# Designing a minibinder against a Tissierella cAMP-binding domain

The target is a Tissierella cAMP-binding domain, of the kind found in CRP and in the regulatory subunits of cAMP-dependent protein kinases.

Target sequence: MIQLDNFKSWRNISKETKEKFLKNSTYMEYTKGTVIYLESEQNPLIYLISSGYIVLSKTSIEGKEKYLYYLSTGDFINQCAIDGKLTATTAKVVSDASLISIDKDILLKLMKEDFELNLLILTSLTHIIRRSQRQILNLGIYNTSQRIASRLWKLSRDYGKKIDDYTLIDAPINQTDLSNMVGASRETVNRFLKELENKGIVILKGHSIIIIDRDRLLDYIN

Starting binder, 91 residues: MKKIKRALRRSLRTLKRKIKARLGRQYGRKNGRIRPPPVELEQVKPPVKHIYRRHRRRVRRSPDGTEEDLEELREIFEEALEEVEELVRKR

Folding the sequences together gives this model.
């Protein structure tokens, strides 16, 4: 049973609205590697992530995929469907995930009845806008090494687990994923990661990245 | 012009891989859990058309684009659409 009270953003939502949302929603489970929806798909469903990790991506005219956002528990995806247009991104499951889906027209009706739900959806959109603006700045100012370092630092902040004095990035993100996040070749990313390892800033173990010195990592950003 | 056709083929190849991932493994892993609804052809056709239109526009805007080039793009698109229709049907 999914409990909306477990999501901080839902605390101001009335019990009646939470019940209506769940009554009109479908619980779904997805395995790693599944695609929830494609960029430019006709899809009227809006999803709330209950567990797991989802990546949103777009594909260039040359066929190269660029990862935009990793999203997890409590995040919405495809909330752009409220405008009635085709989906803006592809959504892919990067670790086994569970989601709650609701039809956009039903969600809009609930939003009309409860302004706090309106604010919840609007806030999810403003969060995405702020992340997008930060990415625009990074692409305009930072070189590839700076972007890789910045991404690693943010992943360690958002998904890091302390192990003694080190920080393990506890997310299913490998070097190929990092390449797609940064928009650089796997070879370029691997070369920079080895440079960081040689300097004692990170340890590369299998597909895992352990940050030894987050402060020195910041030096590459600035 | 070969670059535009190569880019279209690459984009469609990538998209077909994603469509397979969209269509396959639609079952829940645990007994009793609700499975995702079946994907309908109507949902996955627009992405194929979108890619085609972007490349068609690219050829039309090119000073050296020809009607033969546009016909080749259409053939590539039609083949890809048929493959997608087959993937959905076989599911």
């Amino acid at each position: 049973m999914i409990q909306l009270d477990n999501f901080k953003s839902w605390r101001n939502i009335s019990k009646e609205t939470k019940e209506k949302f769940l009554k009109n929603s479908t619980y779904m489970e997805y395995t790693k590697g599944t695609v929830i929806y494609l960029e430019s798909e006709q899809n009227p469903l809006i999803y709330l992530i209950s567990s797991g990790y989802i990546v949103l991506s777009k594909t260039s005219i040359e066929g190269k995929e660029k990862y935009l956002y990793y999203l997890s528990t409590g995040d919405f995806i495809n909330q752009c469907a409220i405008d009635g247009k085709l989906t803006a991104t592809t959504a892919k499951v990067v670790s086994d995930a569970s989601l709650i889906s609701i039809d956009k027209d039903i969600l809009l009706k609930l939003m009309k009845e409860d302004f706090e739900l309106n604010l919840l959806i609007l806030t999810s959109l403003t969060h995405i806008i702020r992340r997008s603006q930060r990415q625009i700045l990074n692409l305009g100012i930072y070189n590839t090494s700076q972007r890789i370092a910045s991404r690693l630092w943010k992943l360690s902040r958002d998904y890091g687990k302390k192990i003694d004095d080190y920080t393990l990035i506890d997310a299913p993100i490998n070097q190929t994923d990092l390449s797609n996040m940064v928009g650089a070749s796997r070879e370029t990313v691997n070369r920079f990661l080895k440079e960081l390892e040689n300097k004692g800033i990170v340890i590369l173990k299998g597909h895992s990245i352990i940050i030894i010195d987050r402060d020195r990592l910041l030096d590459y950003i600035n | 012009m070969k670059k535009i056709k190569r880019a279209l083929r690459r984009s469609l190849r990538t998209l077909k891989r994603k469509i397979k991932a969209r269509l396959g493994r639609q079952y829940g892993r645990k007994n009793g859990r609700i499975r995702p609804p079946p994907v309908e052809l109507e949902q996955v056709k627009p992405p194929v058309k979108h890619i085609y239109r972007r490349h068609r526009r690219r050829v039309r805007r090119s000073p050296d684009g020809t009607e033969e080039d546009l016909e080749e793009l259409r053939e590539i698109f039609e083949e890809a659409l048929e493959e997608v229709e087959e993937l959905v049907r076989k599911r």

## The site

The binder approaches mainly with two helices. On the target, one stretch runs from hydrophobic Val35, Ile36, Tyr37 and Leu38 into polar Ser40, Glu41 and Gln42. A second, from Thr59 to Glu65, includes a loop bearing Ile61, Glu62 and Gly63. Target Met28, Glu29, Leu86 and Lys92 also border the binder.

Every structure and binding effect described here is computed, not measured. Each trial modifies the working design, the best sequence so far, and is compared with it.

## Trial 1: A7K and E42V

Binder Ala7, in the first helix, rests against target Glu62, while binder Glu42, in the second, grazes target Gln42. The variant is predicted to bind far worse and is discarded.

The model cannot place it reliably on the target, so no contacts explain the loss, and neither substitution can be singled out.

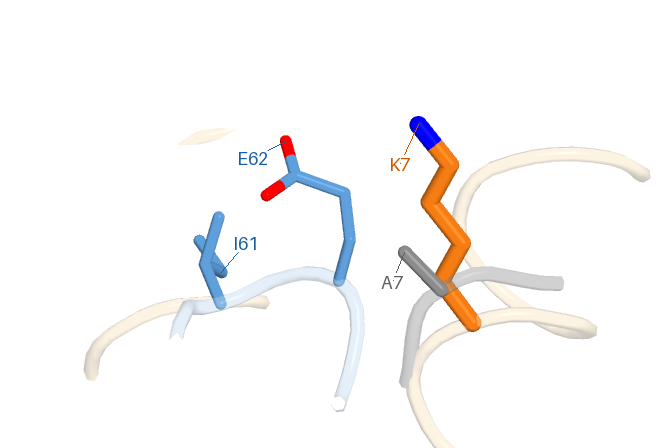
A7K near target Ile61 and Glu62, with the old side chain gray, the new one orange and target residues blue. Each close-up shows one of several predicted models, with close polar atoms joined by dashes; a bond that most other predictions lack is treated as absent in the text.

## Trial 2: R33L, Q43H and H55W

Binder Arg33, on a strand, forms a salt bridge with target Glu29. In the second helix, Gln43 hydrogen-bonds to target Glu41, and His55 to the backbone of target Ile61. Predicted affinity is essentially unchanged, and the working design stays.

Leu33 loses contact and His43 only packs against target Glu41, while Trp55 keeps the backbone bond and also reaches target Glu62. The lost interactions may be dispensable, or offset by new packing.

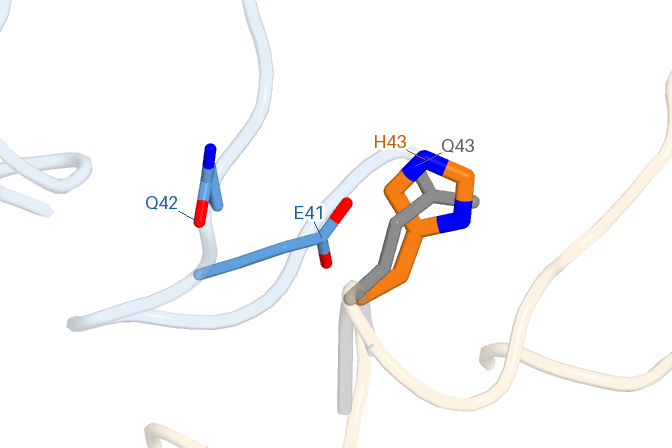
Q43H beside target Glu41 and Gln42.

## Trial 3: I34L and V44T

Binder Ile34 skims the target strand from Thr26 to Glu29, and Val44, in the second helix, lies against target Leu38. Predicted binding is weaker, so neither is kept.

Leu34 has no lasting contact, and Thr44 scarcely reaches target Leu38. Replacing a methyl with a hydroxyl plausibly weakens this hydrophobic pairing, although I34L may contribute.

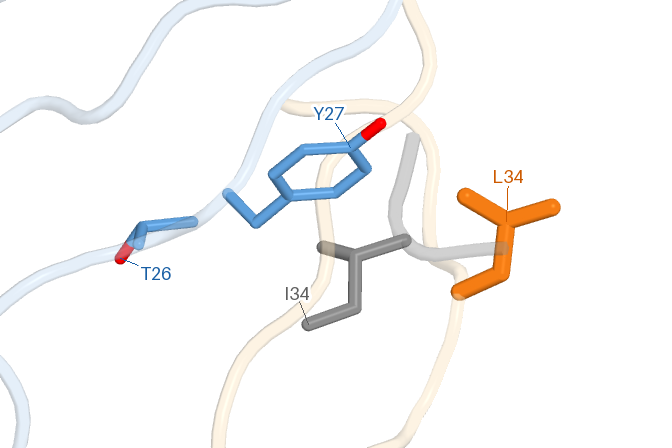
I34L near target Thr26 and Tyr27.

## Trial 4: R22W and E42D

Binder Arg22, in the first helix, lies along target Val35 through Leu38, hydrogen-bonds to the Ile36 backbone and forms a salt bridge with Glu41. Binder Glu42 brushes target Gln42. The pair is expected to reduce affinity and is dropped.

Trp22 retains the backbone bond but loses the salt bridge and some packing, and Asp42 makes no stable contact. Arginine probably suits this spot because its long stem covers hydrophobic surface while its tip meets an acid, though its role is not isolated.

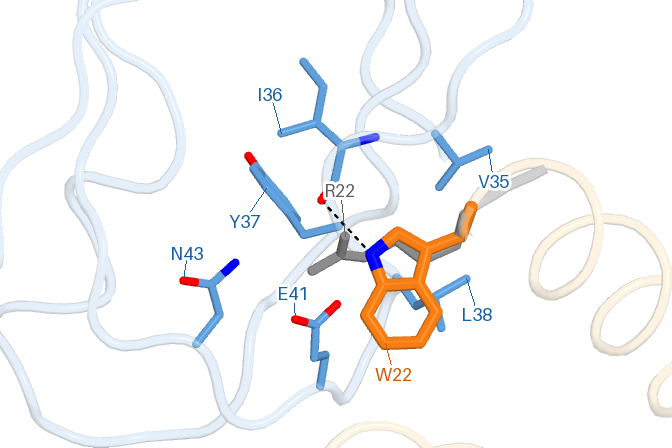
R22W against target Val35 to Leu38, Glu41 and Asn43.

## Trial 5: T14K, I34V and R54K

Binder Thr14 and Ile34 lightly touch target Gly63 and the Thr26 strand, respectively, and Arg54 leans on target Ile61. Predicted binding is about the same, and the working design stands.

Lys14 gains a hydrogen bond to the target Gly63 backbone, Val34 loses contact, and Lys54 still meets target Ile61. An extra hydrogen bond need not bring a net gain.

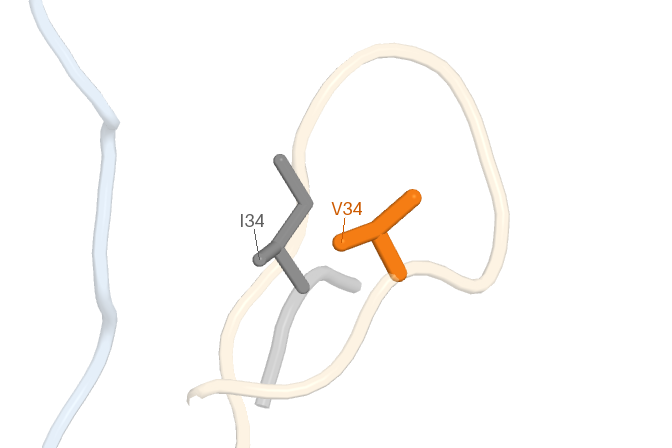
I34V, with the old binder laid onto the new pose and no target residue close enough to draw.

## Trial 6: A7I and I19V

In the binder's first helix, Ala7 contacts target Glu62 and Ile19 just reaches target Leu38. The variant is predicted to bind about equally well and is not adopted.

Both contacts persist, although binder Ser11 loses its hydrogen bonds to the target loop. Position 7 apparently has room for a larger side chain, so bulk alone is an unlikely explanation for trial 1.

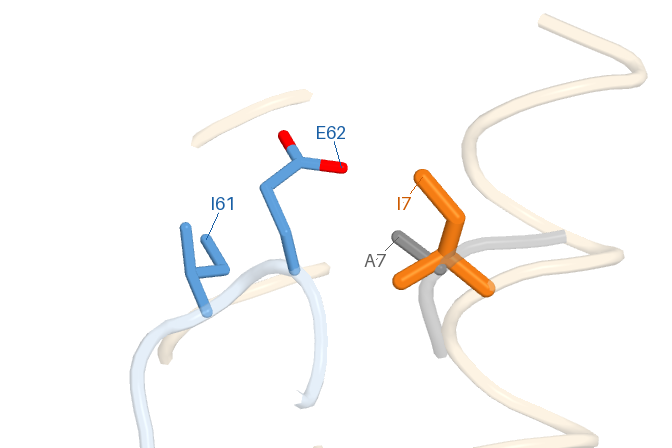
A7I beside target Ile61 and Glu62.

## Trial 7: R10A and R58I

Binder Arg10 hydrogen-bonds to the backbone of target Glu62. From the other helix, Arg58 forms a salt bridge with that glutamate and packs against target Ile61. Predicted affinity decreases sharply, and the variant is rejected.

No dependable pose emerges. Removing both positive charges around this acidic loop is a plausible cause, but their separate contributions are unknown.

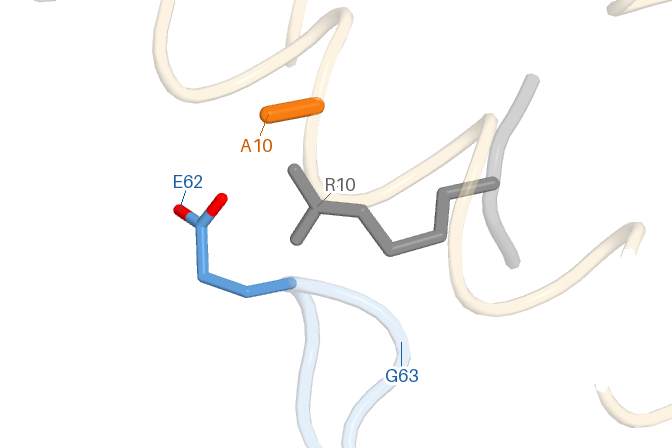
R10A near target Glu62 and Gly63, with the variant laid onto the earlier design's pose.

## Trial 8: L15R and P46D

Binder Leu15 grazes target Leu38, and Pro46, in the second helix, sits against target Leu86. This variant is predicted to bind worse and is set aside.

Arg15 contacts target Thr59, while Asp46 only brushes its surroundings. Both substitutions introduce charge near a target leucine, which may be unfavorable, and Asp46 also lies near acidic target Glu41.

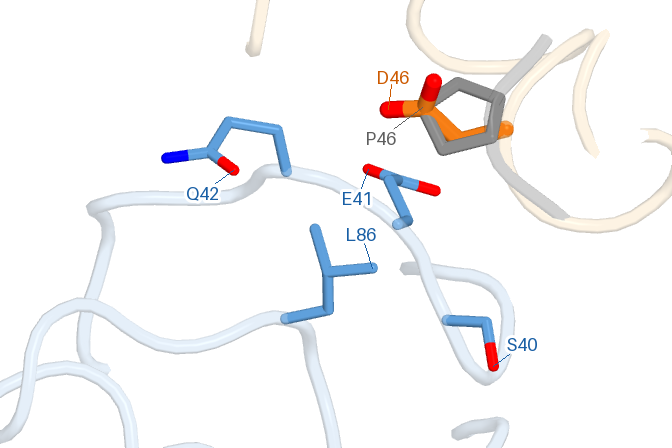
P46D near target Ser40, Glu41, Gln42 and Leu86.

## Trial 9: Q26R and R54Q

Binder Gln26, in a loop, has a glancing contact with target Thr34, and Arg54 rests on target Ile61. Predicted affinity holds about level, leaving the working design in place.

Arg26 finds no regular partner, and Gln54 preserves the packing. Since lysine also serves, position 54 probably contributes through its aliphatic stem more than its charge.

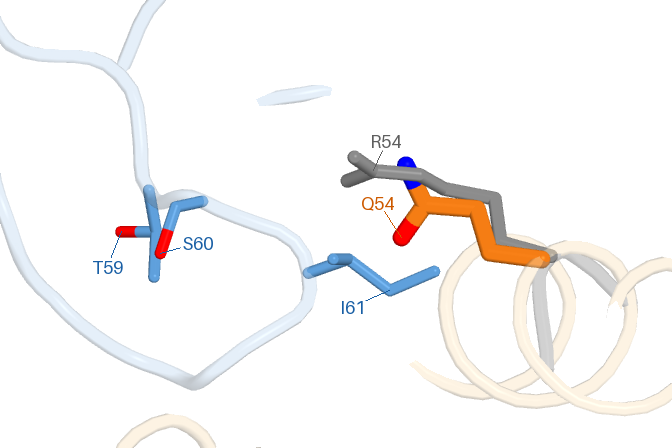
R54Q beside target Thr59, Ser60 and Ile61.

## Trial 10: P36R and H50R

Binder Pro36, on a strand, contacts target Tyr30, and His50, in the second helix, contacts target Ser40. Little change in affinity is expected, and neither substitution is retained.

Arg36 packs against target Met28 instead, and Arg50 hydrogen-bonds to target Ser40. These exchanges seem to be worth about as much as the contacts they replace.

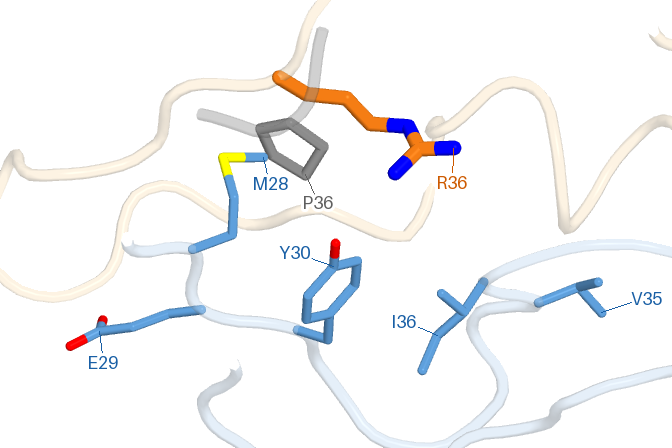
P36R near target Met28, Glu29, Tyr30, Val35 and Ile36.

## Trial 11: K18L and A21K

In the first helix, binder Lys18 packs on target Leu38, hydrogen-bonds to Thr59 and forms a salt bridge with Glu65. Binder Ala21 meets target Val35 through packing and a backbone-to-backbone hydrogen bond. Predicted binding is stronger, and this becomes the working design.

Leu18 gives up the polar interactions and lies against target Lys92, Lys21 preserves the Val35 contacts, and binder Ile19 settles onto target Leu38. Hydrophobic packing may outweigh a salt bridge that is costly to desolvate, but either substitution could supply the gain.

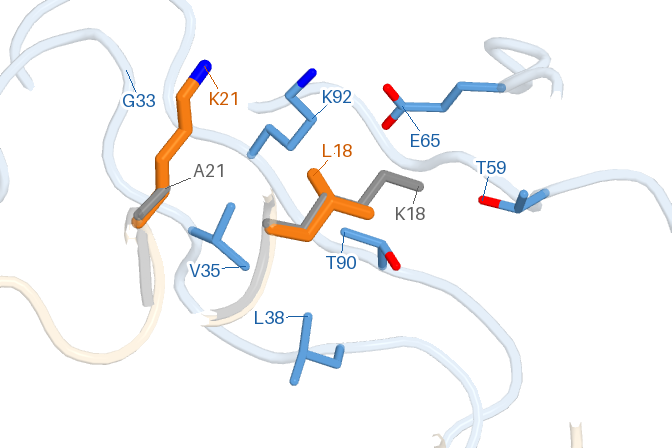
K18L and A21K among target Val35, Leu38, Thr59, Glu65 and Lys92.

## Trial 12: Q43E and P46R

In the current working design, binder Gln43 packs against target Glu41, and Pro46 lightly touches target Ser40 and Leu86. Predicted affinity decreases, so both remain as they were.

Glu43 adds contacts with target Gln42 and Arg46 reaches target Leu86, but binder Pro47 loses its packing on target Ser40 and Glu41. Glu43 may repel target Glu41. Alternatively, Pro46 may shape the helix, since variants replacing it with either charge fare worse.

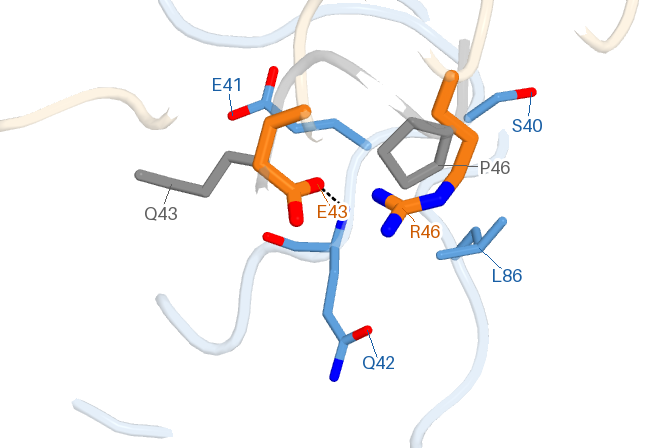
Q43E and P46R near target Ser40, Glu41, Gln42 and Leu86.

## Trial 13: R10E, K21R and P47W

Binder Arg10 now has both a backbone hydrogen bond and a salt bridge with target Glu62. Lys21 holds target Val35, and Pro47 nestles against target Leu38, Ser40 and Glu41. The combination is expected to reduce affinity and is not carried forward.

Glu10 loses both bonds, while Arg21 keeps the Val35 contacts. Trp47 spreads to target Glu39 and Thr59, and neighboring binder residues 43 and 50 lose packing. Charge reversal beside target Glu62 is a likely penalty, possibly compounded by tryptophan's bulk.

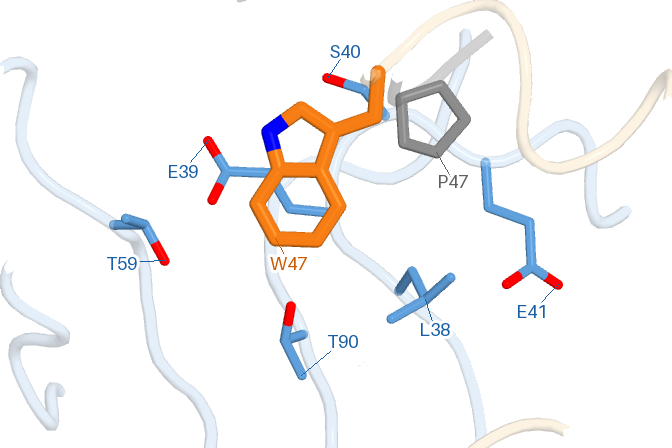
P47W against target Leu38 to Glu41, Thr59 and Thr90.

## Trial 14: L8F and P37I

Binder Leu8, in the first helix, has no consistent target contact, and Pro37, in a loop, touches target Met28. The variant is predicted to bind better and becomes the working design.

Phe8 remains off the interface, and Ile37 still contacts target Met28. Isoleucine may fit that hydrophobic side chain better, but the contacts do not clearly explain the gain.

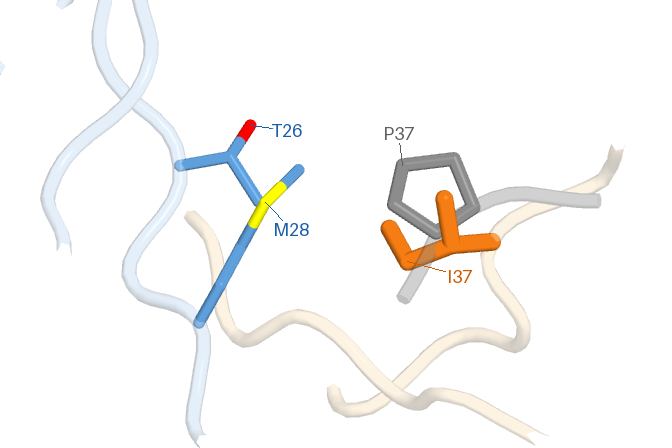
P37I near target Thr26 and Met28.

## Trial 15: G24K, P47A and R91Q

Binder Gly24, in a loop, and the terminal Arg91 make no sustained target contact. Pro47 packs against target Leu38, Ser40 and Glu41. Predicted affinity increases, and all three substitutions are kept.

Lys24 grazes target Gly33 and Thr34, and Gln91 stays off the interface. Ala47 packs against target Ser40 and forms a backbone-to-backbone hydrogen bond with it. Alanine supplies the amide hydrogen that proline lacks and, unlike tryptophan, is small enough to allow a close approach. This may explain the gain, though P47A is not tested alone.

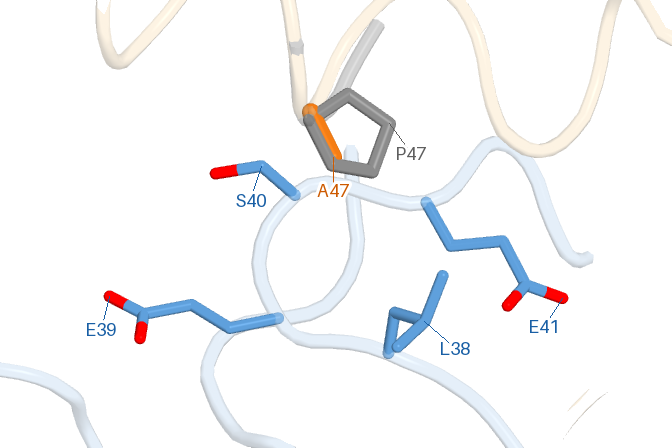
P47A beside target Leu38, Glu39, Ser40 and Glu41.

## The final design

The best design carries L8F, K18L, A21K, G24K, P37I, P47A and R91Q. It has a confidently modelled interface and is predicted to bind far better than the start.

Final sequence: MKKIKRAFRRSLRTLKRLIKKRLKRQYGRKNGRIRPIPVELEQVKPAVKHIYRRHRRRVRRSPDGTEEDLEELREIFEEALEEVEELVRKQ

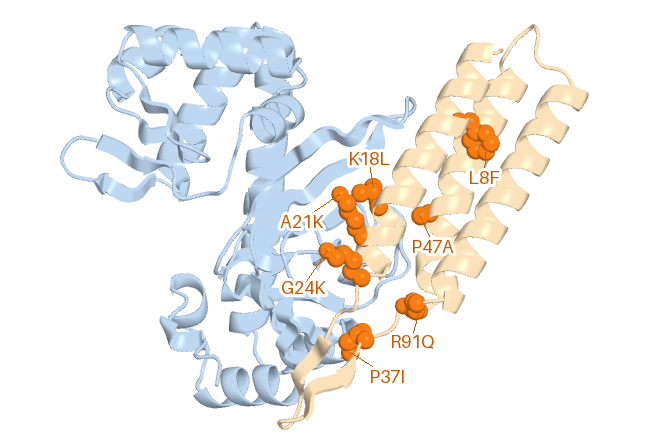
The final complex, with the target pale blue, the binder pale orange and side chains that differ from the start as orange spheres.

## What this target wants from a binder

Because the substitutions come in groups, preferences at single positions are inferences. The predictions favor arginines at binder positions 10 and 58, around target Glu62, and at 22, spanning target Val35 through Leu38 and reaching Glu41. They favor hydrophobic side chains at binder positions 15, 19 and 44 around target Leu38, and at 37 against target Met28.

The best design also has leucine at binder position 18, backbone pairing between Lys21 and target Val35, and a small residue with a free amide at 47, facing target Ser40. Binder positions 54 and 55 pack on target Ile61 and appear to tolerate different side chains.

The predictions argue against removing the arginines around target Glu62, placing acids beside target Glu41 or Glu62, making binder position 44 polar, replacing Pro46 with a charged residue, or putting tryptophan at 22 or 47. Salt bridges need individual judgment: those to target Glu29 and Glu65 are absent from the design with the strongest predicted binding.